# Fitting a helical minibinder to a pyridoxamine 5'-phosphate oxidase domain protein

A site built mostly from β-strands, with aromatic and aliphatic side chains lying among charged ones, poses a double problem: a binder has to cover the nonpolar surface while leaving the charges with partners or with access to water. The target here is a pyridoxamine 5'-phosphate oxidase putative domain-containing protein, possibly a single domain of it, and the binder is a 67-residue helical miniprotein. All structures and binding effects described here are computed, and none is measured.

Target sequence: MPQMIIPDELKKIFEKVDSVVFETAGKEGNQNAVQVFWKKVLNDKTVLLIGDFTKLNEKDLIEDRDVRISYWDPEEEKGYQIKGIGRYHTDGSIYEVGRRIMISKSKKPDSAPEGVIEVIVTGIYIMRPGPCYYRR

Starting binder sequence: DLRKMTTKEKMKLFLKEEKEIIAKNGKITRKERAKLFLKIFFGVDADNPTDEQIDAALSIYRMIKMQ

Structure prediction before any mutation:
Amino acid sequence: MPQMIIPDELKKIFEKVDSVVFETAGKEGNQNAVQVFWKKVLNDKTVLLIGDFTKLNEKDLIEDRDVRISYWDPEEEKGYQIKGIGRYHTDGSIYEVGRRIMISKSKKPDSAPEGVIEVIVTGIYIMRPGPCYYRR
Amino acid sequence: DLRKMTTKEKMKLFLKEEKEIIAKNGKITRKERAKLFLKIFFGVDADNPTDEQIDAALSIYRMIKMQ
């Protein structure tokens, strides 16, 4: 599975927006999409989503799952989509990284997320006026 | 005309035209919804959007709708 380097524009806007939408690939309907408010670019190839994912079907969170993250920049009126492989964590080192991020952003030391989704980026898509672009 | 509209105004127009499609046809397909979204939000008349374009459009639509 080829990973890719997340372009700086996508990293910057990912960090700036208030929320993103997480969904599994090939699903239709809103019941399979989750709005996520705590998120972080972990490194050049990986982002973290932190929150409560119990509304998703447990089989949708099977390791190495094709996933999509979508977000919108209202100032530039651009849509962004990150495609990747999702891995769900409820304990361990990646979970603890996510928990610390949530505590740092929320300023609530008692906070603990239900889980952390690690997304290894395999593709991106930028949607803007005119032709839509697909990159790798 | 569409270039001067805010995101909220575009959503209002989208919902109105979506309702008209449903009234005429009884339903709206994924492809029809994606084409309508691309037209209103990005000014793109895509006659035959790819599955990837459809998926991306609907994902962004859901993001905007959830706000």

The starting binder meets the target mainly through helix 3, with further contacts from helix 2, the loop between them and helix 1. Each design is made from the best one so far, called the template, and compared with it. Mutations are always in the binder, and target residues are identified as such.

## 1. I60M/R62W

I60M/R62W reduces predicted binding. On helix 3 of the template, I60 rests against target W72, G79 and Y80, while R62 forms a salt bridge with target E23 and touches target N30. The mutant cannot be placed reliably on the target. Losing the charge pair or the branched side chain could each be responsible.

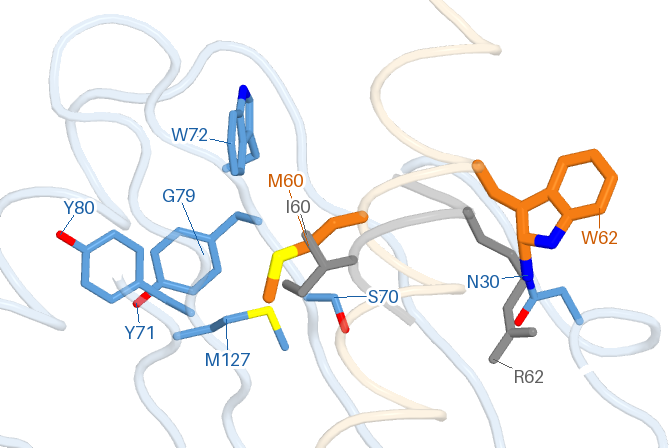
I60M/R62W near target N30, W72, G79 and Y80, with old side chains in gray, new ones in orange and target residues in blue. In every panel, a dashed line is a polar contact in that particular model; the description keeps to bonds found in a majority of the models.

## 2. L38I

With L38I, in helix 2, predicted binding is essentially unchanged. Leucine touches target M127, whereas isoleucine finds no consistent partner, and the backbone hydrogen bond between binder F42 and target G130 disappears. Binder E52 gains contact with target Y125. The losses appear minor or compensated, and the template keeps L38.

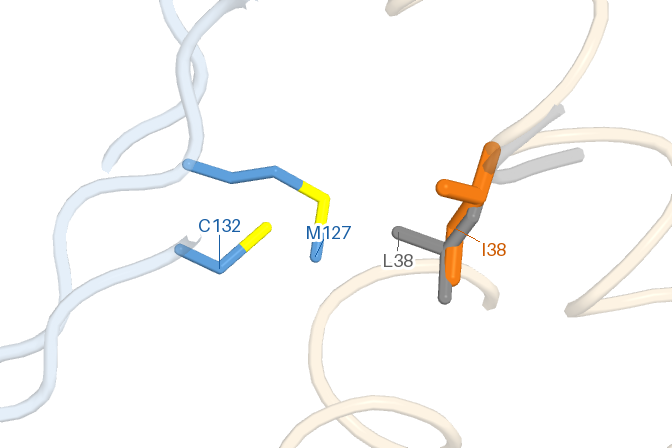
L38I beside target M127 and C132.

## 3. Q53E/A56I

The calculation has no clear preference for Q53E/A56I over the template. In helix 3, Q53 only grazes the target, while E53 lies against target Y134. I56 keeps alanine's contact with target Y125 and also reaches target M127. The added contacts bring no net benefit, and neither mutation is kept.

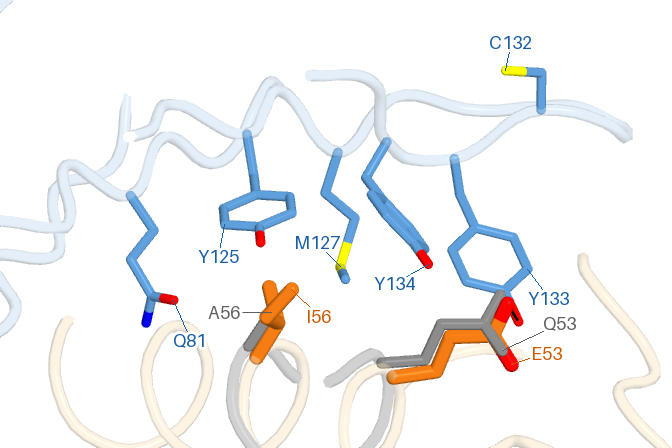
Q53E/A56I with target Y125, M127 and Y134.

## 4. F42W

F42W is disfavored by the calculation. F42, on helix 2, sits among target W72, M127, R128 and P129, and its backbone hydrogen-bonds to that of target G130. Tryptophan yields no trustworthy binding arrangement, perhaps because the larger ring fits poorly where the strands meet this loop.

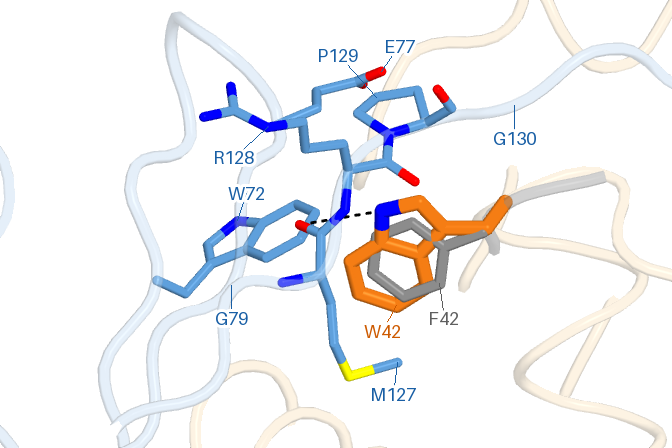
F42W among target W72, M127, R128, P129 and G130.

## 5. A56V

A56V improves predicted binding and enters the template. Alanine touches only target Y125; valine spans target Y125 and M127, and binder E52 also settles against that tyrosine. A compact branched side chain plausibly fills spare nonpolar space. Isoleucine reaches the same pair in design 3 without a gain, so exact fit may matter, although Q53E complicates that comparison.

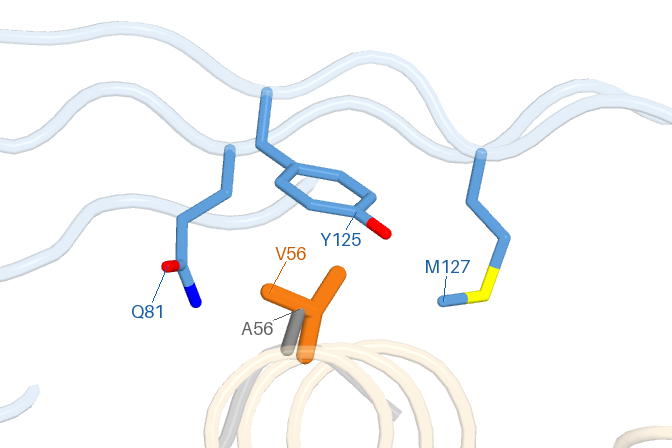
A56V facing target Q81, Y125 and M127.

## 6. E52Y

The E52Y design is predicted to bind far worse. E52, early in helix 3, pairs with target K83 and leans on target Y125. Tyrosine cannot supply the negative charge, so loss of the salt bridge is a likely cause, though the modelled complex is too uncertain to show where the ring goes.

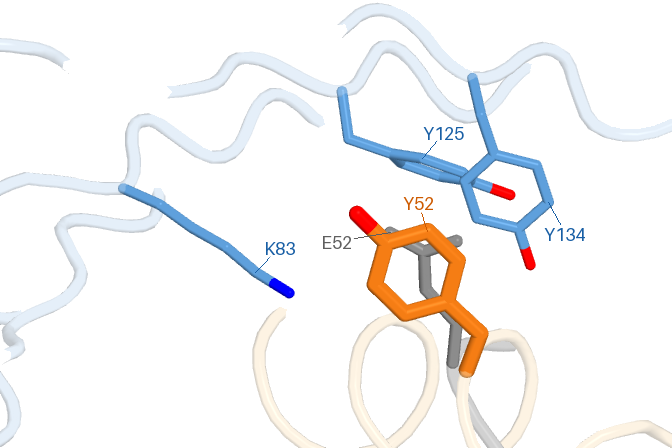
E52Y near target K83, Y125 and Y134.

## 7. A57K

Predicted binding is sharply reduced by A57K. The methyl group of A57, on helix 3, lies against target M127, and the lysine variant has no dependable placement. A long, charged side chain probably lacks both room and solvation beside this methionine.

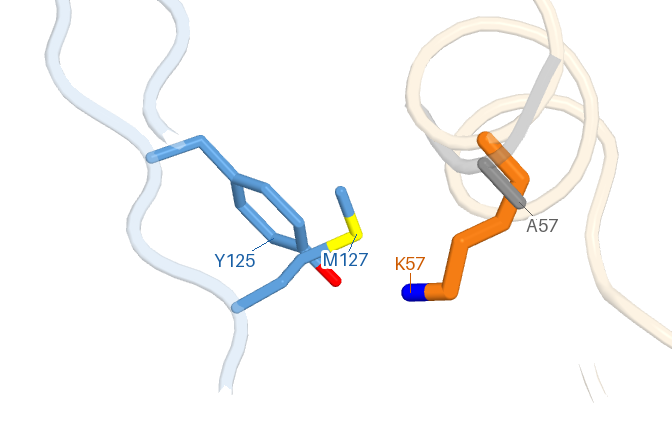
A57K next to target Y125 and M127.

## 8. F42H/A57M

F42H/A57M is strongly disfavored by the calculation. Both original residues touch target M127, and F42 also covers target W72, R128 and P129. Histidine is more polar than phenylalanine, and methionine is much longer than alanine. Either could disturb this patch, but no reliable complex emerges and their effects cannot be separated.

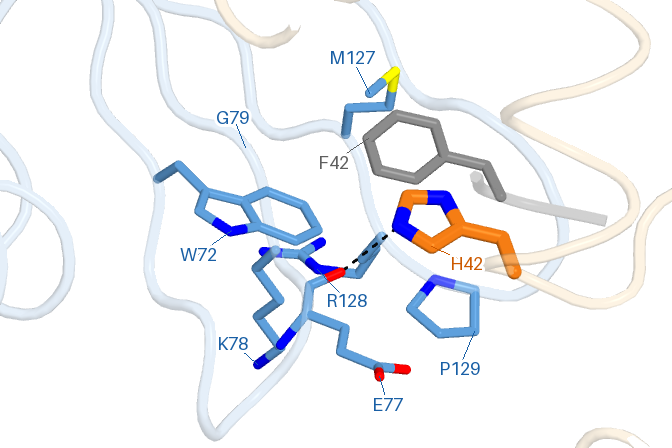
F42H with target W72, M127, R128 and P129.

## 9. F42A/I64Y

F42A/I64Y greatly reduces predicted binding. In the template, F42 and I64 approach target W72 from helices 2 and 3. The mutant's position on the target is unresolved. Removing one ring may leave a hollow, and adding another may crowd the tryptophan, but neither cause is isolated.

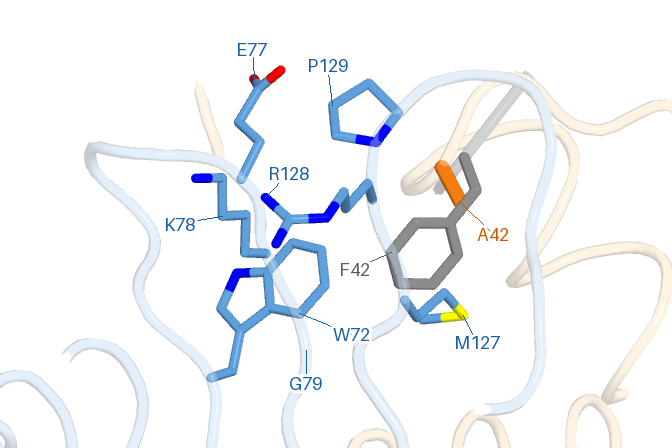
F42A beside target W72, M127, R128 and P129.

## 10. M63A

M63A is predicted to bind far better and is carried forward with A56V. M63, on helix 3, contacts target S19, V20, V21 and Y71, whereas alanine sits against target S70 and Y71. Binder M66 gains a backbone hydrogen bond to target Q35.

Some contacts are given up: binder F42 loses its hydrogen bond to target G130, binder A57 leaves target M127, and binder R62 leaves target N30. One reading is that methionine's long, flexible chain hinders the end of the helix from seating well on the sheet.

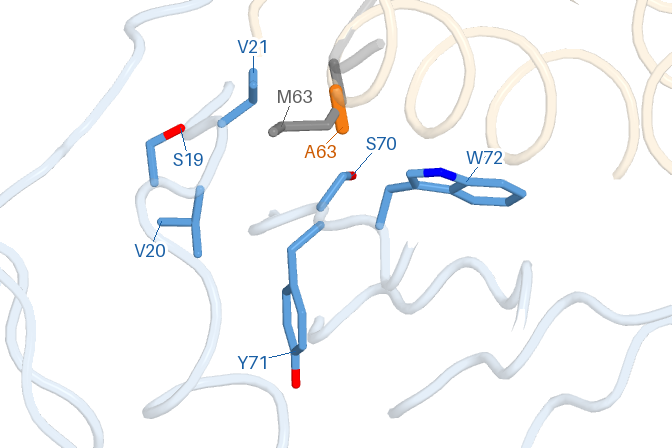
M63A among target S19, V20, V21, S70 and Y71.

## 11. A63L

A63L leaves predicted binding about the same. Leucine keeps target Y71 and exchanges target S70 for V20 and V21. Binder F42 shifts from target R128 and P129 toward target E77, K78 and G79, and binder T7 loses a hydrogen bond to target W72. Since leucine is tolerated, small size alone seems not to explain alanine's advantage over methionine. A63 stays.

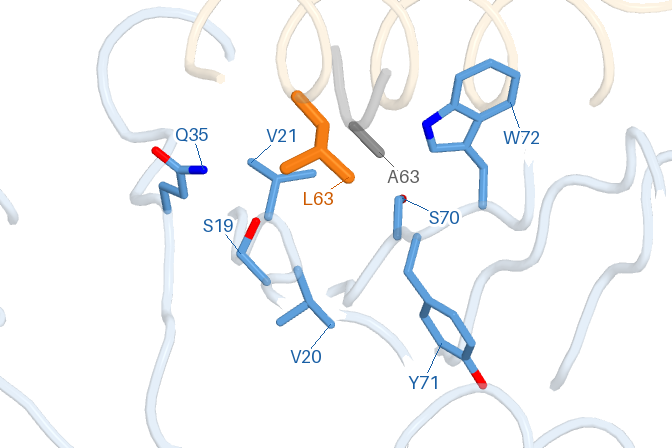
A63L near target V20, V21, S70 and Y71.

## 12. F37L/F42W

The calculation disfavors the helix 2 pair F37L/F42W. F37 only brushes target M127, and L37 has no lasting contact. W42 hydrogen-bonds to the target backbone at M127 and, through its own backbone, at G130, but gives up target W72 and P129. Binder T7 and F41 also lose target W72. Uncovering that tryptophan may outweigh the gains, which include a salt bridge from binder D55 to target R68. The outcome agrees with that of F42W alone.

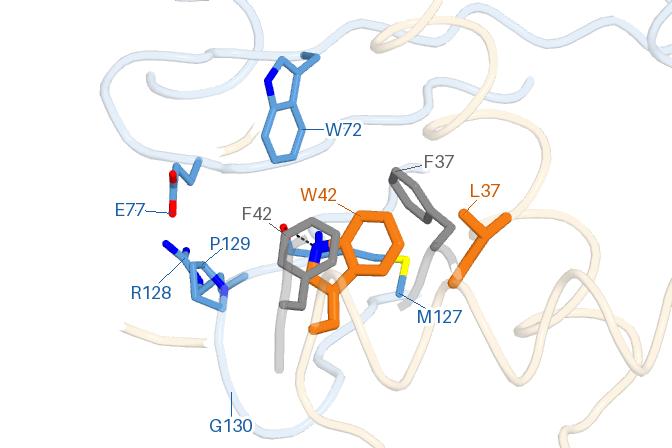
F37L/F42W with target W72, M127, R128 and G130.

## 13. I60L

With I60L, predicted binding is much reduced. Isoleucine lies across target W72, G79 and Y80; leucine keeps only the glycine and picks up target M127. The two side chains are isomers, which points to shape: branching close to the backbone may suit the shallow surface over the glycine.

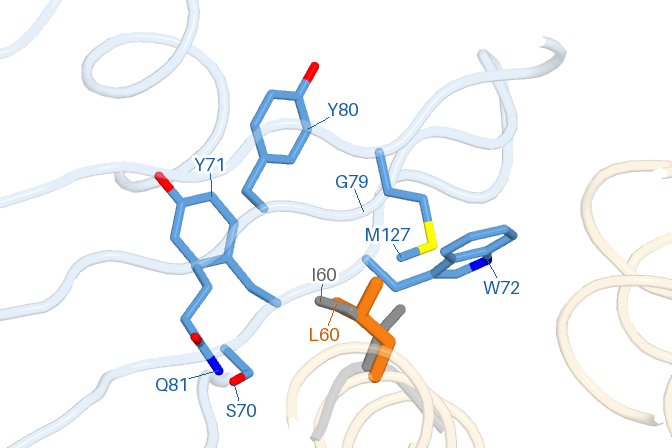
I60L over target W72, G79, Y80 and M127.

## 14. I60W

I60W is predicted to bind far worse. The indole reaches target Y125 and M127 and hydrogen-bonds to the backbone of target Y80, but isoleucine's contact with target W72 is gone. Binder V56 loses target M127 and binder A63 loses target S70, suggesting that the bulky ring displaces its neighbors. Separating the like charges of binder R62 and target R68 does not compensate.

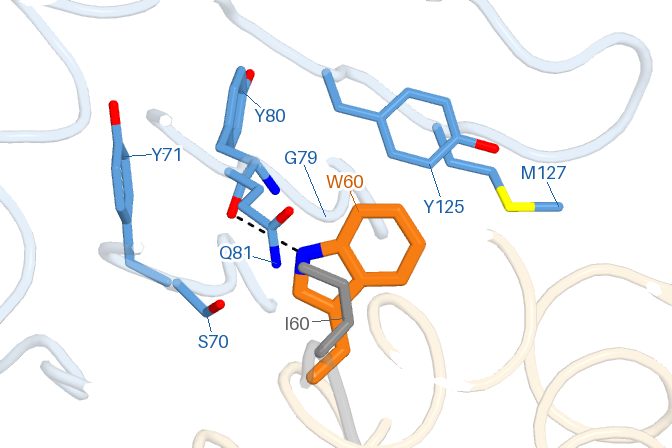
I60W against target G79, Y80, Y125 and M127.

## 15. V56F

V56F reduces predicted binding. Phenylalanine retains valine's contacts with target Y125 and M127 and adds target Q81 and I126, so the contacts alone do not explain the result. The ring may exceed the space between helix and sheet.

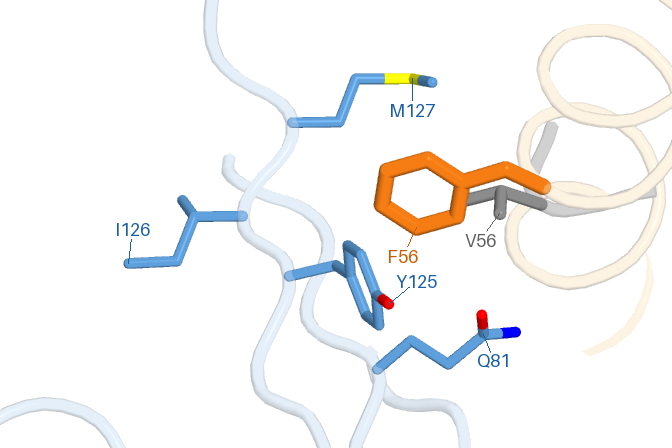
V56F beside target Q81, Y125, I126 and M127.

## 16. I60H

I60H is heavily disfavored by the calculation. Histidine keeps target G79 and Y80, hydrogen-bonds to the latter's backbone and adds target M127, while binder A63 loses target S70. Like leucine and tryptophan here, it no longer touches target W72. That shared loss suggests that fitting against the tryptophan matters more than an extra hydrogen bond.

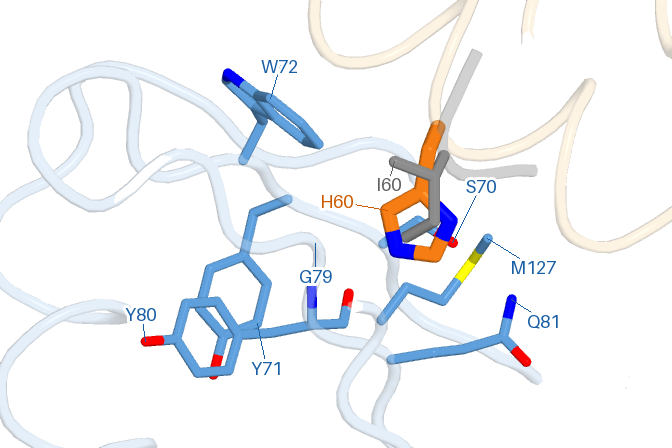
I60H near target W72, G79, Y80 and M127.

## 17. F42I/M66F

F42I/M66F is favored by the calculation, and both mutations join the template. I42 preserves contact with target W72, M127 and R128, releasing target P129. At the end of helix 3, F66 keeps target V21 and Q35, including the backbone hydrogen bond, but loses target A33.

Between these positions, binder V56 gains target Q81, and binder A57 and I60 gain target M127, with I60 leaving target Y80. The benefit may come from this resettling of helix 3, and it cannot be assigned to either mutation alone.

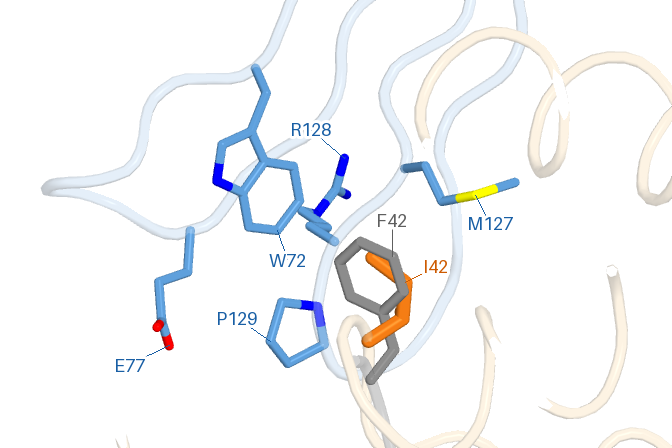
F42I among target W72, M127, R128 and P129.

## 18. Q53E

Predicted binding is effectively unchanged by Q53E. Glutamine skims target Y125 and M127, whereas glutamate contacts target M127 and Y134 and hydrogen-bonds to target Y133. Binder I42 and V44 also reach target Y133, and binder D55 pairs with target R68, while binder T7 loses its packing against target W72. The cost of desolvating a carboxylate may offset the gains. The template keeps Q53.

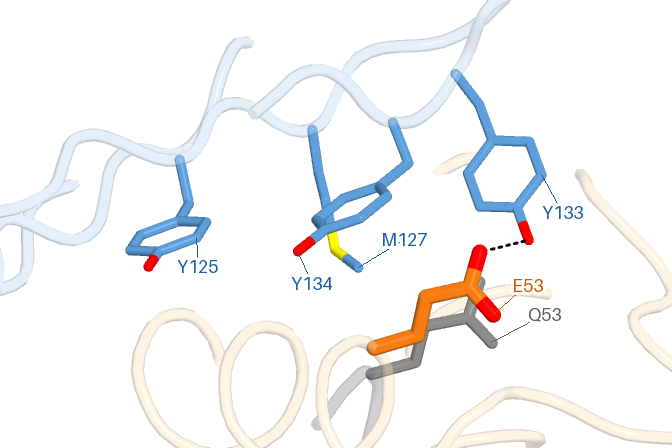
Q53E with target Y125, M127, Y133 and Y134.

## The final design and what the target wants

The best design overall is design 17, which carries F42I/A56V/M63A/M66F. It is predicted to bind far better than the start, and its interface is modelled with confidence.

Final binder sequence: DLRKMTTKEKMKLFLKEEKEIIAKNGKITRKERAKLFLKIFIGVDADNPTDEQIDVALSIYRAIKFQ

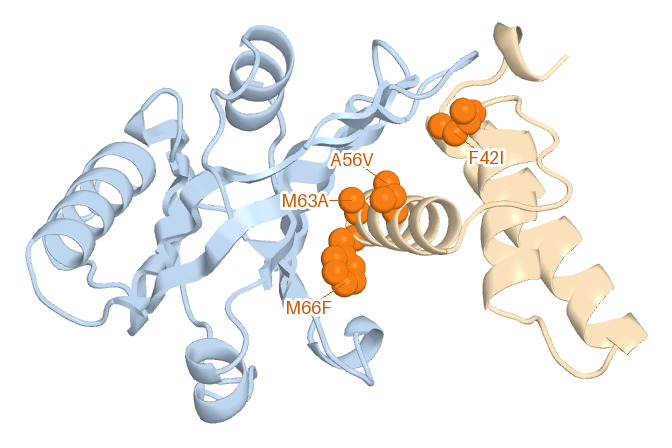
The whole final complex, with the target in pale blue, the binder in pale orange and the side chains of F42I/A56V/M63A/M66F as orange spheres.

The predictions favor a closely fitted nonpolar face over target W72, Y125 and M127. Binder position 60 favors isoleucine over leucine, histidine or tryptophan. Position 56 does best with valine, and position 63 favors alanine, or about equally leucine, over methionine. Position 42 accepts phenylalanine or, in the company of F66, isoleucine. Binder T7, F41 and I64 complete the cover of target W72, A57 sits by target M127, and F66 lies on target V21 and Q35.

Around this center, the favored model pairs binder K10, E52 and R62 with target E77, K83 and E23, respectively, and binder S59 also hydrogen-bonds to target E23. Of these, only E52 is probed alone, and the result supports keeping its charge.

The calculations argue against lysine at binder position 57, tryptophan at 42, and the aromatic replacements tried at 52, 56 and 60. Extra contacts or hydrogen bonds do not reliably improve predicted binding, particularly when a central side chain gives up target W72 to make them.